Design review of a minibinder against a bacterial heme-binding protein

The target was a bacterial heme-binding protein, or possibly one domain of it. Its site combined an exposed beta strand with a neighbouring helix that carried both hydrophobic and charged side chains.

Target sequence: MGVVALMLSFALPGTGQANALPEIKALPLELAIKAGLATLDECSRNNYRVSVAVVDRGGNVKALLRHDGAGAHTPDSSFKKAYTSASLGRPTMELAELLVKVPRIQALRDMNDKILILGGGLPIKLDGQLVGGIGVGGAPGDQFDETCARAGLKAIGAE

Starting binder, 90 residues: MSDTLEVTLPDDDELLDLLAPKEAVVGIAAVDDDGDGEPDLEVALLRDGTFAVVLTSRGDVYDIEVTPDADVEPDDAAARRIARIVLDAR

Predicted structure:
């Protein structure tokens, strides 16, 4: 009885087995609410009656906050600013300035029906990672919308 | 006096069927944080699983819609947590 056991040991390289897929941090609901309320509070101190939207990395609303005197367009405009800044990773005012500087890319505002390139949207970055966006509509100028949003990011330690 | 965050959410799947496609308020909790006899915060569960919060602060009224994470049951415990988050953050 002869057993020829030539063991063809084939060790597969551990490509991808030791290093998992990239981690993506999620925006906690508690921080989304805190940022939104701090944004509302900053605007209210200046008598700005606004809506504030906070979205996650996918552009899904986590919190939508409205002063009862905010204009009827502001729930939608605040959402679109939040969505745009979350998706493109830049303040919507910077995008608006880019369109002035490089007029040939005007189609950026036409990529889908949720894009609004008007100041008042900021990306939310925590621990150096983009986790969502915040948008404000209803202040008497888009720089004031952005100032309110900046206060909300500061309240949660975001960039 | 500690905040009272008791929310009773009725078992009303049958009522929600009768009220479709309209928004339905399933349960409401009210908190009088400043003791003036007027609610400062009300939380309602809507049939789409969102929470509607009405916050009253020094003569201003804010309407807040909160969408919980997908793994959260839309019940009175979730309503209490959301109310606590809002109260702590204002």
């Amino acid at each position: 009885m002869g057993v020829v056991a030539l063991m063809l040991s084939f060790a597969l390289p551990g490509t991808g087995q030791a290093n998992a897929l990239p981690e993506i941090k999620a925006l906690p609901l508690e921080l989304a609410i805190k940022a939104g309320l701090a944004t509302l509070d900053e605007c209210s101190r200046n008598n700005y009656r606004v809506s504030v939207a906070v979205v996650d990395r996918g552009g899904n609303v986590k919190a939508l906050l409205r002063h009862d005197g905010a204009g009827a367009h502001t729930p939608d405009s605040s959402f679109k600013k939040a969505y745009t800044s979350a998706s493109l990773g830049r303040p919507t005012m910077e995008l608006a300035e880019l369109l002035v500087k490089v007029p040939r890319i005007q189609a950026l505002r036409d990529m889908n029906d949720k894009i609004l390139i008007l100041g008042g949207g900021l990306p939310i970055k925590l621990d150096g990672q983009l986790v969502g966006g915040i948008g404000v509509g209803g202040a008497p100028g888009d720089q004031f919308d952005e100032t309110c949003a900046r206060a909300g990011l500061k309240a949660i330690g975001a960039e | 006096m500690s905040d009272t965050l008791e929310v009773t959410l009725p078992d009303d799947d049958e009522l929600l069927d009768l009220l479709a496609p309209k928004e339905a308020v399933v349960g409401i909790a009210a908190v009088d944080d400043d003791g003036d006899g007027e609610p400062d915060l009300e939380v309602a569960l809507l049939r789409d699983g969102t929470f509607a919060v009405v916050l009253t602060s020094r003569g201003d009224v804010y309407d807040i819609e909160v969408t919980p994470d997908a793994d959260v049951e839309p019940d009175d415990a979730a309503a209490r947590r959301i109310a606590r988050i809002v109260l702590d953050a204002r």

Every structure and every effect on binding described here was computed, not measured.

In the starting model, the binder's fourth strand ran along the target's strand, with backbone hydrogen bonds from binder Val61, Asp63, Glu65 and Thr67 to target Asp68, Arg66, Leu64 and Lys62, respectively. The binder's second helix rested against target Glu30, Ile33, Lys34 and Leu37. Each trial applied script-chosen mutations to the working design, meaning the best binder up to that point.

Trial 1 combined L19M, V61T and D63F, and predicted binding was essentially unchanged. Binder position 19, in the first helix, had no lasting target contact as either residue. On the fourth strand, Thr61 met target Asp68 as valine had, while Phe63 kept the backbone bond and added packing against target Arg66 and Asp68. The extra contact brought no net benefit, and the starting sequence remained the working design.

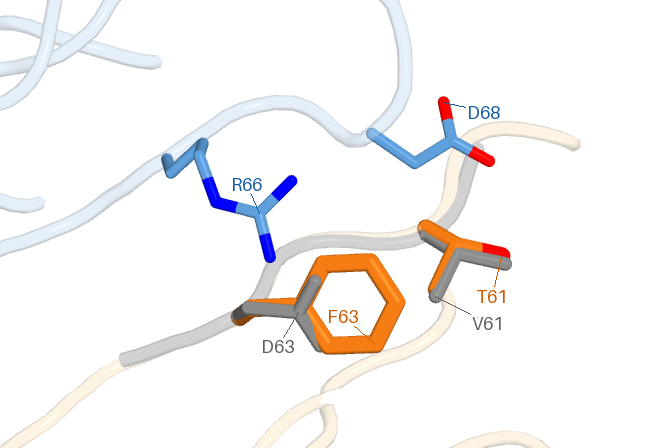
D63F and V61T beside target Arg66 and Asp68, with old side chains in gray, new ones in orange and target residues in blue. The close-ups each come from a single predicted structure, whose polar contacts are dashed; the description keeps to bonds found in a majority of the models.

Trial 2, with D60H, Y62N and D69S, greatly reduced predicted binding. Binder Asp60 had touched target His67, binder Tyr62 had lain against target Leu40 and His67 while hydrogen bonding to Ser44, and binder Asp69 had formed a salt bridge from its loop to target Lys62. The variant could not be placed reliably. Losing the aromatic ring, the charge pair or both may have been responsible.

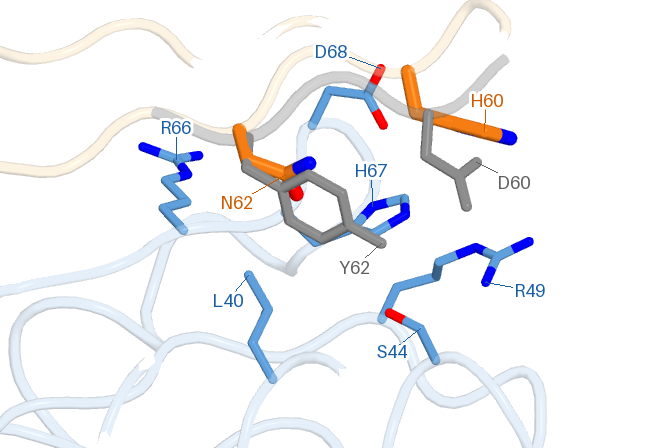
Y62N and D60H near target Leu40, Ser44 and His67.

In trial 3, V61T and V66A made the modelled interaction much weaker. Binder Val66, on the fourth strand, had reached the hydrophobic target residues Leu29 and Ile33, and the variant had no dependable bound arrangement. Since V61T had been tolerated in trial 1, the smaller side chain at 66 seemed the likelier cause, at least in this sequence background.

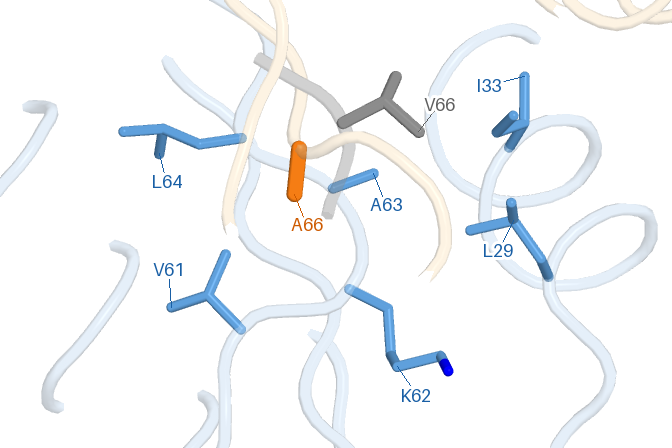
V66A laid onto the earlier design's pose, near target Leu29, Ile33 and Ala63.

Trial 4 introduced I64L and I85W, and the predicted effect was strongly negative. Binder Leu64 retained isoleucine's contact with target Leu65 and also reached target Leu37. On the binder's second helix, Trp85 added target Leu29 to the existing contacts with Glu30 and Ile33. These gains did not explain the result, though altered branching or a bulky indole could have strained the fit.

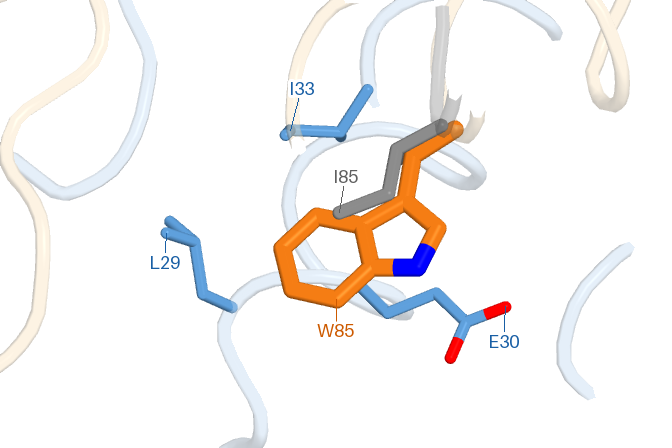
I85W beside target Leu29, Glu30 and Ile33.

The trial 5 variant, carrying V61Y and I64L, underperformed in silico by a wide margin. Binder Tyr61 preserved the backbone bond to target Asp68 but lost valine's packing there, while binder Leu64 still touched target Leu65. I64L was common to this trial and the previous one, which suggested that the strand preferred beta-branched isoleucine, but it was never tested alone.

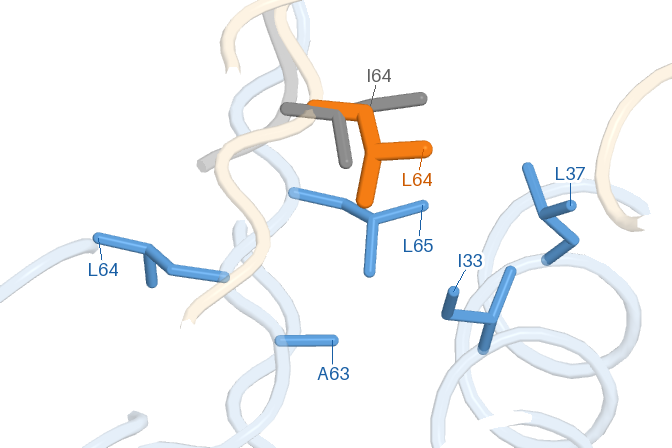
I64L among target Ile33, Leu37 and Leu65.

Trial 6 paired V61P with D69N, and predicted binding fell sharply. No trustworthy complex emerged. Proline lacks an amide hydrogen and fits poorly in strands, so it may have disrupted the backbone pairing with target Asp68. Asparagine at binder position 69 also removed the charge that had attracted target Lys62, and either change could have sufficed.

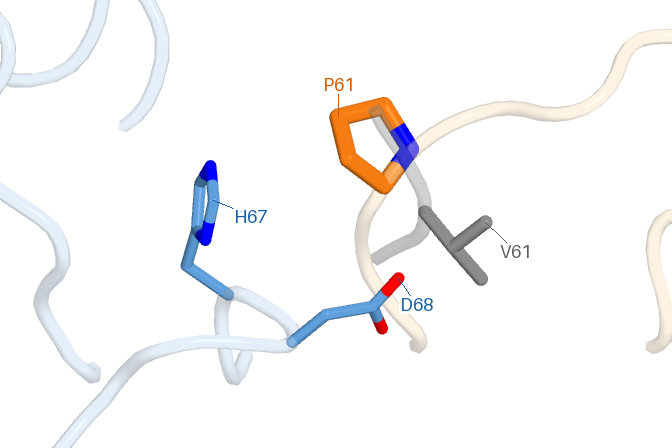
V61P next to target His67 and Asp68.

With Y62F and V66Y in trial 7, the modelled interaction became far weaker. The binder's placement was uncertain, leaving only the old contacts as a guide. Phenylalanine lacked the hydroxyl that binder Tyr62 had offered to target Ser44, and a tyrosine at 66 may have been too large for the space beside target Leu29 and Ile33.

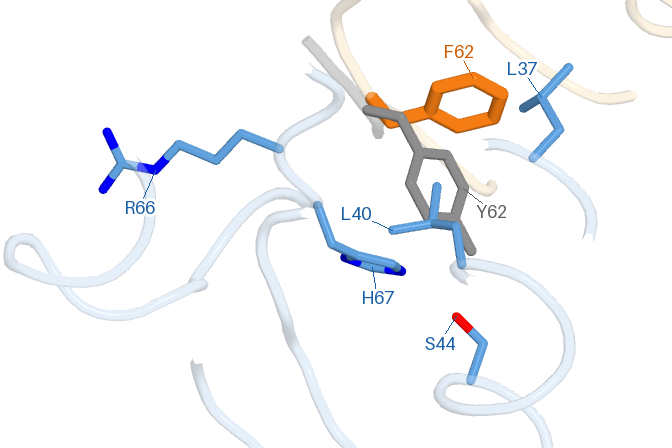
Y62F near target Leu40, Ser44 and His67.

Trial 8 brought together A29L, V61T and V66A, and the variant outperformed the working design in silico. Binder Thr61 maintained the contacts with target Asp68, and binder Ala66 touched target Leu29 but no longer Ile33. Elsewhere, binder Glu65 gained packing against target Leu64, while binder Asp69 settled against target Pro28 and hydrogen bonded to the backbone of target Leu29.

Only A29L separated this variant from that of trial 3, so it accounted for the reversal. Yet binder position 29, on the first strand, made no steady contact with the target. The larger side chain may have acted through the binder's own packing, helping the fourth strand and adjoining loop to seat. All three mutations were carried forward.

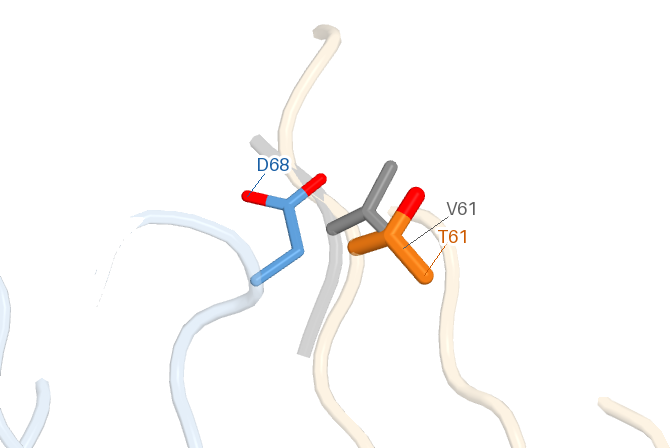
V61T beside target Asp68.

Trial 9 added L19M and D63F, and predicted binding improved. Binder Met19 stayed out of the interface. Where aspartate had offered only a backbone bond, binder Phe63 also lay against target Arg66 and Asp68, and binder Asp69 gained packing with target Leu29. An aromatic ring suits the flat, charged end of arginine, making D63F the more plausible contributor, although the two mutations were never separated. Both had appeared in trial 1 without net gain, so their value apparently depended on background. This variant became the working design.

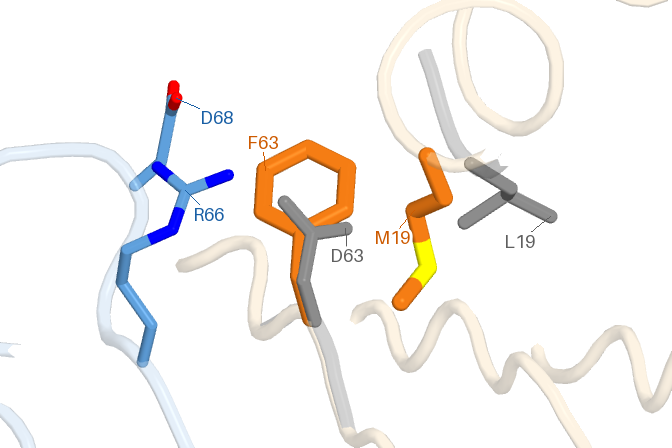
D63F and L19M, shown with target Arg66 and Asp68.

In trial 10, F63I and A66V had a negative predicted effect. Binder Ile63 touched the same target residues as phenylalanine, and binder Val66 recovered the contact with target Ile33. However, binder Asp69 lost its packing against target Pro28 and Leu29. A less snug loop or the missing aromatic ring may have outweighed the restored contact.

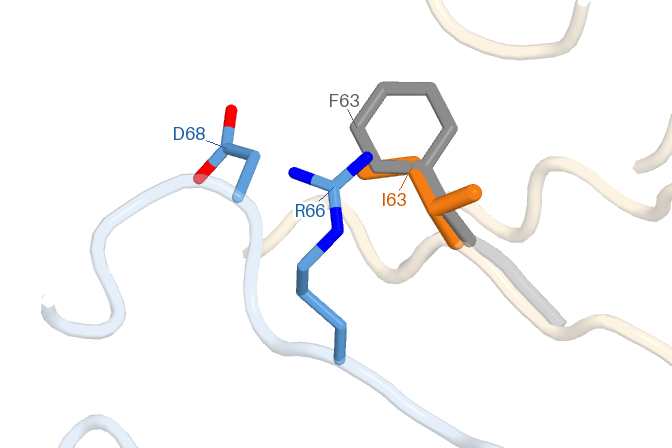
F63I beside target Arg66 and Asp68.

Trial 11 tested I64D and V86I, which left predicted binding greatly reduced. Binder Ile64 had rested on target Leu65, whereas binder Val86, in the second helix, had only grazed target Ile33 and Leu37. The variant found no convincing position on the target. Placing a carboxylate against a hydrophobic surface was probably the greater cost.

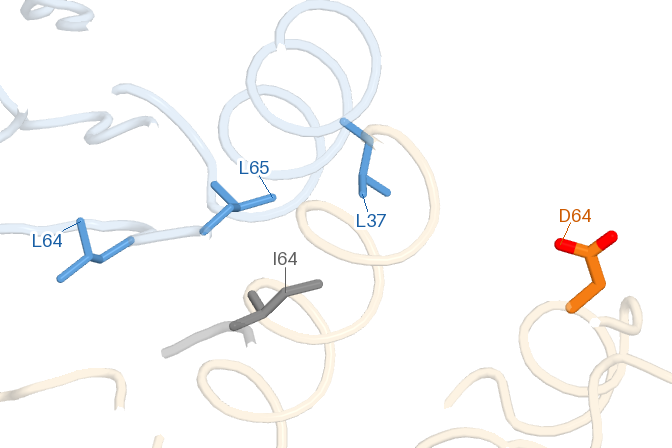
I64D laid onto the earlier design's pose, with target Leu37, Leu64 and Leu65.

Trial 12 made the mutations K22P, E42S and D60R, and the modelled interaction got weaker. Binder positions 22, in a loop, and 42, on the second strand, had no persistent target contact before or after. Binder Asp60 had both touched and hydrogen bonded to target His67, whereas Arg60 instead met target Ser44 and bonded to its backbone. Binder Thr67 gained packing with target Lys62. Giving up the histidine may have mattered, as may changes within the binder's fold.

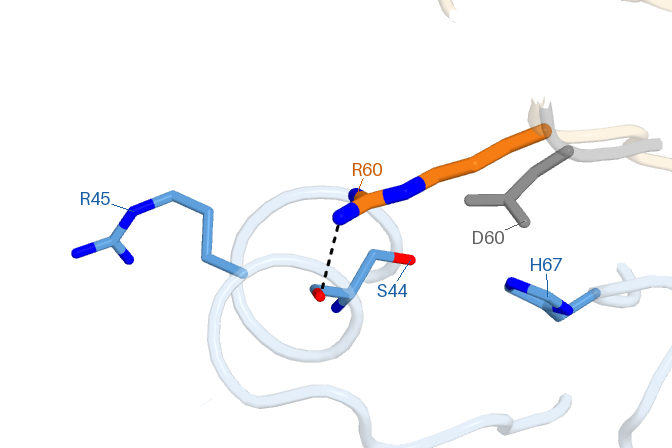
D60R near target Ser44, Arg45 and His67.

The predicted effect of A66S and D69Q in trial 13 was strongly negative. Binder Ala66 and Asp69 had both contacted target Leu29, with the aspartate also engaging target Pro28 and Lys62, and the variant could not be modelled in place with any certainty. Serine put a polar group beside a leucine, while the longer, neutral glutamine could not form the salt bridge. Both plausibly loosened this end of the interface.

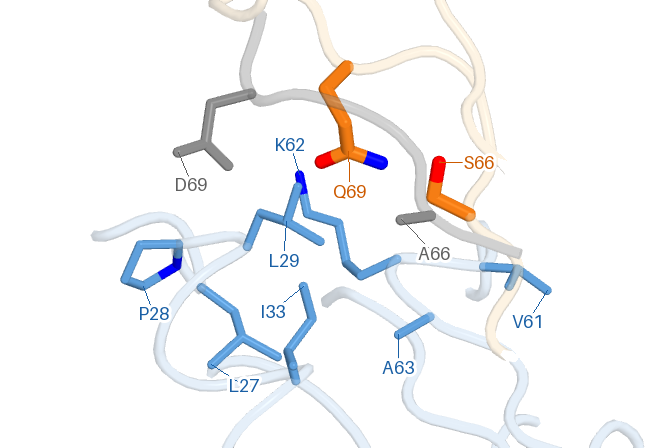
D69Q and A66S laid onto the earlier design's pose, near target Pro28, Leu29, Ile33 and Lys62.

Trial 14, combining Y62H and I82R, underperformed badly in silico. No reliable binding mode was found. Histidine probably could not match tyrosine's reach across target Leu40, Ser44 and His67, and arginine brought a charge to the second helix where binder Ile82 had met target Leu29. Every replacement of binder Tyr62 had accompanied a large predicted loss, though always alongside other mutations.

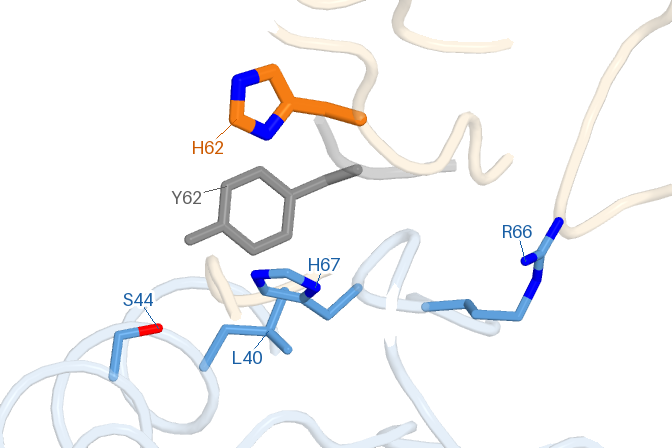
Y62H laid onto the earlier design's pose, with target Leu40, Ser44 and His67.

In trial 15, K22P, A30E and E65L reduced predicted binding. Binder positions 22 and 30 remained without steady target contacts, and binder Leu65 engaged target Leu64 as glutamate had. Binder Phe63 lost its packing against target Arg66, while binder Thr67 and Val86 gained contact with target Lys62 and Ile33, respectively. These mixed shifts gave no clear explanation, and K22P, shared with trial 12, remained another possible cause.

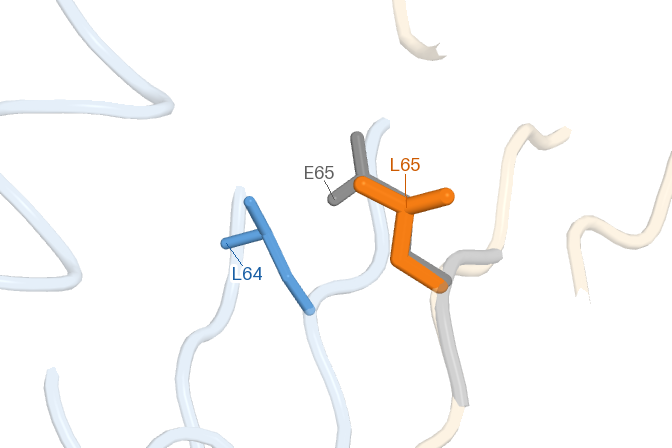
E65L beside target Leu64.

Trial 16 introduced E65K, D69E and I85V, and the modelled interaction weakened greatly. Binder Lys65 held the backbone bond to target Leu64 but lost the packing. Binder Glu69 still bonded to the backbone of target Leu29, yet gave up the salt bridge to target Lys62 and the packing with target Pro28 and Leu29. Binder Val85 retained its partners, Thr67 gained a hydrogen bond to target Lys62, and Phe63 lost its packing with target Arg66. The losses at 69 suggested that aspartate's length mattered as well as its charge.

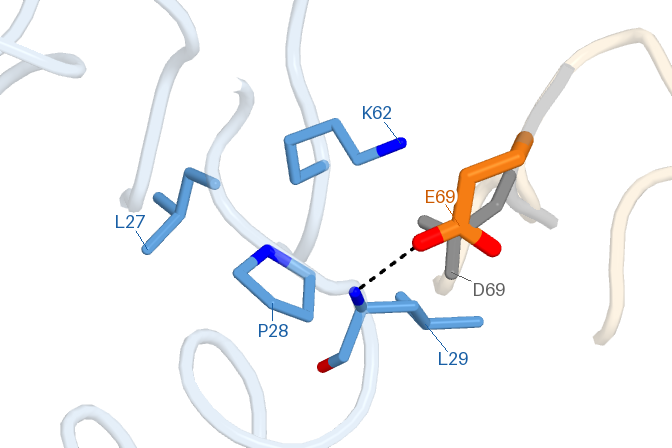
D69E among target Leu27, Pro28, Leu29 and Lys62.

Predicted binding was about the same after R58M and R81K in trial 17. Binder Arg58, in a loop, had formed a salt bridge with target Asp41, and binder Arg81, in the second helix, had formed one with target Glu30. Methionine made no lasting contact, and lysine only brushed the glutamate. These bridges seemed to contribute little, perhaps because water competes for charges at the rim of an interface. The working design was kept.

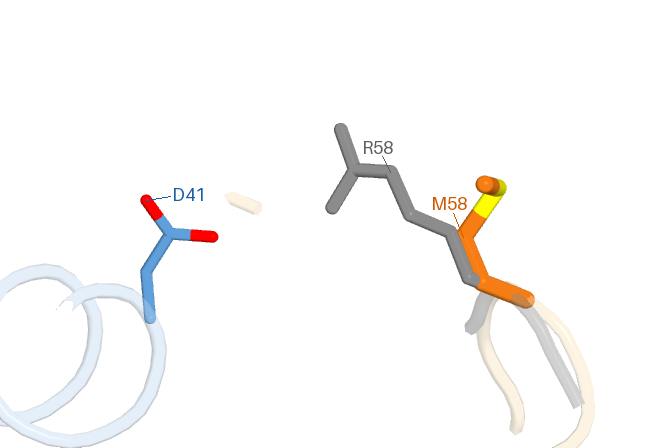
R58M near target Asp41.

Trial 18 combined T61V, I82V and V86Y, with a strongly negative predicted effect. The variant had no well-defined place on the target. Valine at binder position 61 had paired with target Asp68 in the starting design, so suspicion fell more on the helix. Binder Val82 may have fallen short of target Leu29, and binder Tyr86 may have crowded target Ile33 and Leu37.

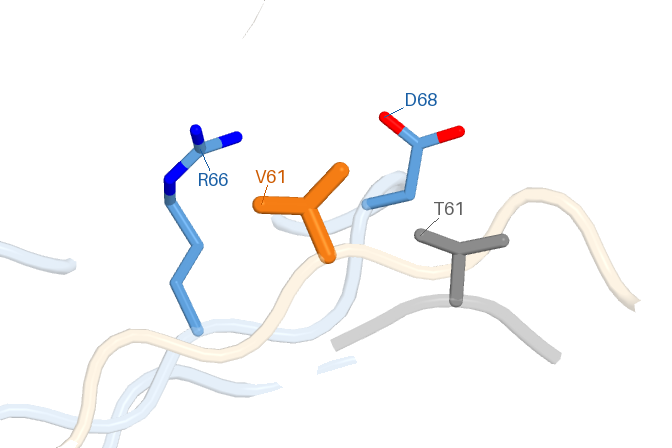
T61V laid onto the earlier design's pose, beside target Arg66 and Asp68.

The best design overall came from trial 9. It carried L19M, A29L, V61T, D63F and V66A, far outperformed the starting binder in silico, and had a confidently predicted interface.

Final binder: MSDTLEVTLPDDDELLDLMAPKEAVVGILAVDDDGDGEPDLEVALLRDGTFAVVLTSRGDTYFIEATPDADVEPDDAAARRIARIVLDAR

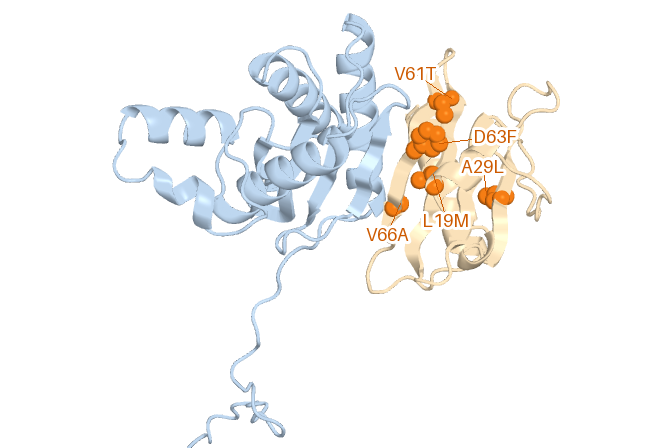
The whole final complex, with the target in pale blue, the binder in pale orange and side chains that differ from the start as orange spheres.

The predictions favored a binder strand paired backbone to backbone with target Lys62 through Asp68, supported by a helix covering the target's hydrophobic patch. Because mutations came in groups, preferences at single positions remained inferences. Along the binder strand, these were aspartate at 60 for target His67, tyrosine at 62 for target Leu40, Ser44 and His67, an aromatic ring at 63 over target Arg66, and isoleucine at 64 against target Leu65. Position 66 suited a small nonpolar residue, with alanine favored only when the binder also carried Leu29. In the following loop, a short, negatively charged aspartate at 69 tied together target Pro28, Leu29 and Lys62. On the helix, binder Ile82 and Ile85 supplied medium-sized hydrophobic side chains for target Leu29 and Ile33.

The salt bridges from binder Arg58 and Arg81 appeared dispensable. The predictions disfavored variants that put proline in the pairing strand, replaced binder Tyr62 or Asp69, placed polar or charged groups at binder positions 64, 66 or 82, or brought large aromatic rings to 61, 66, 85 or 86.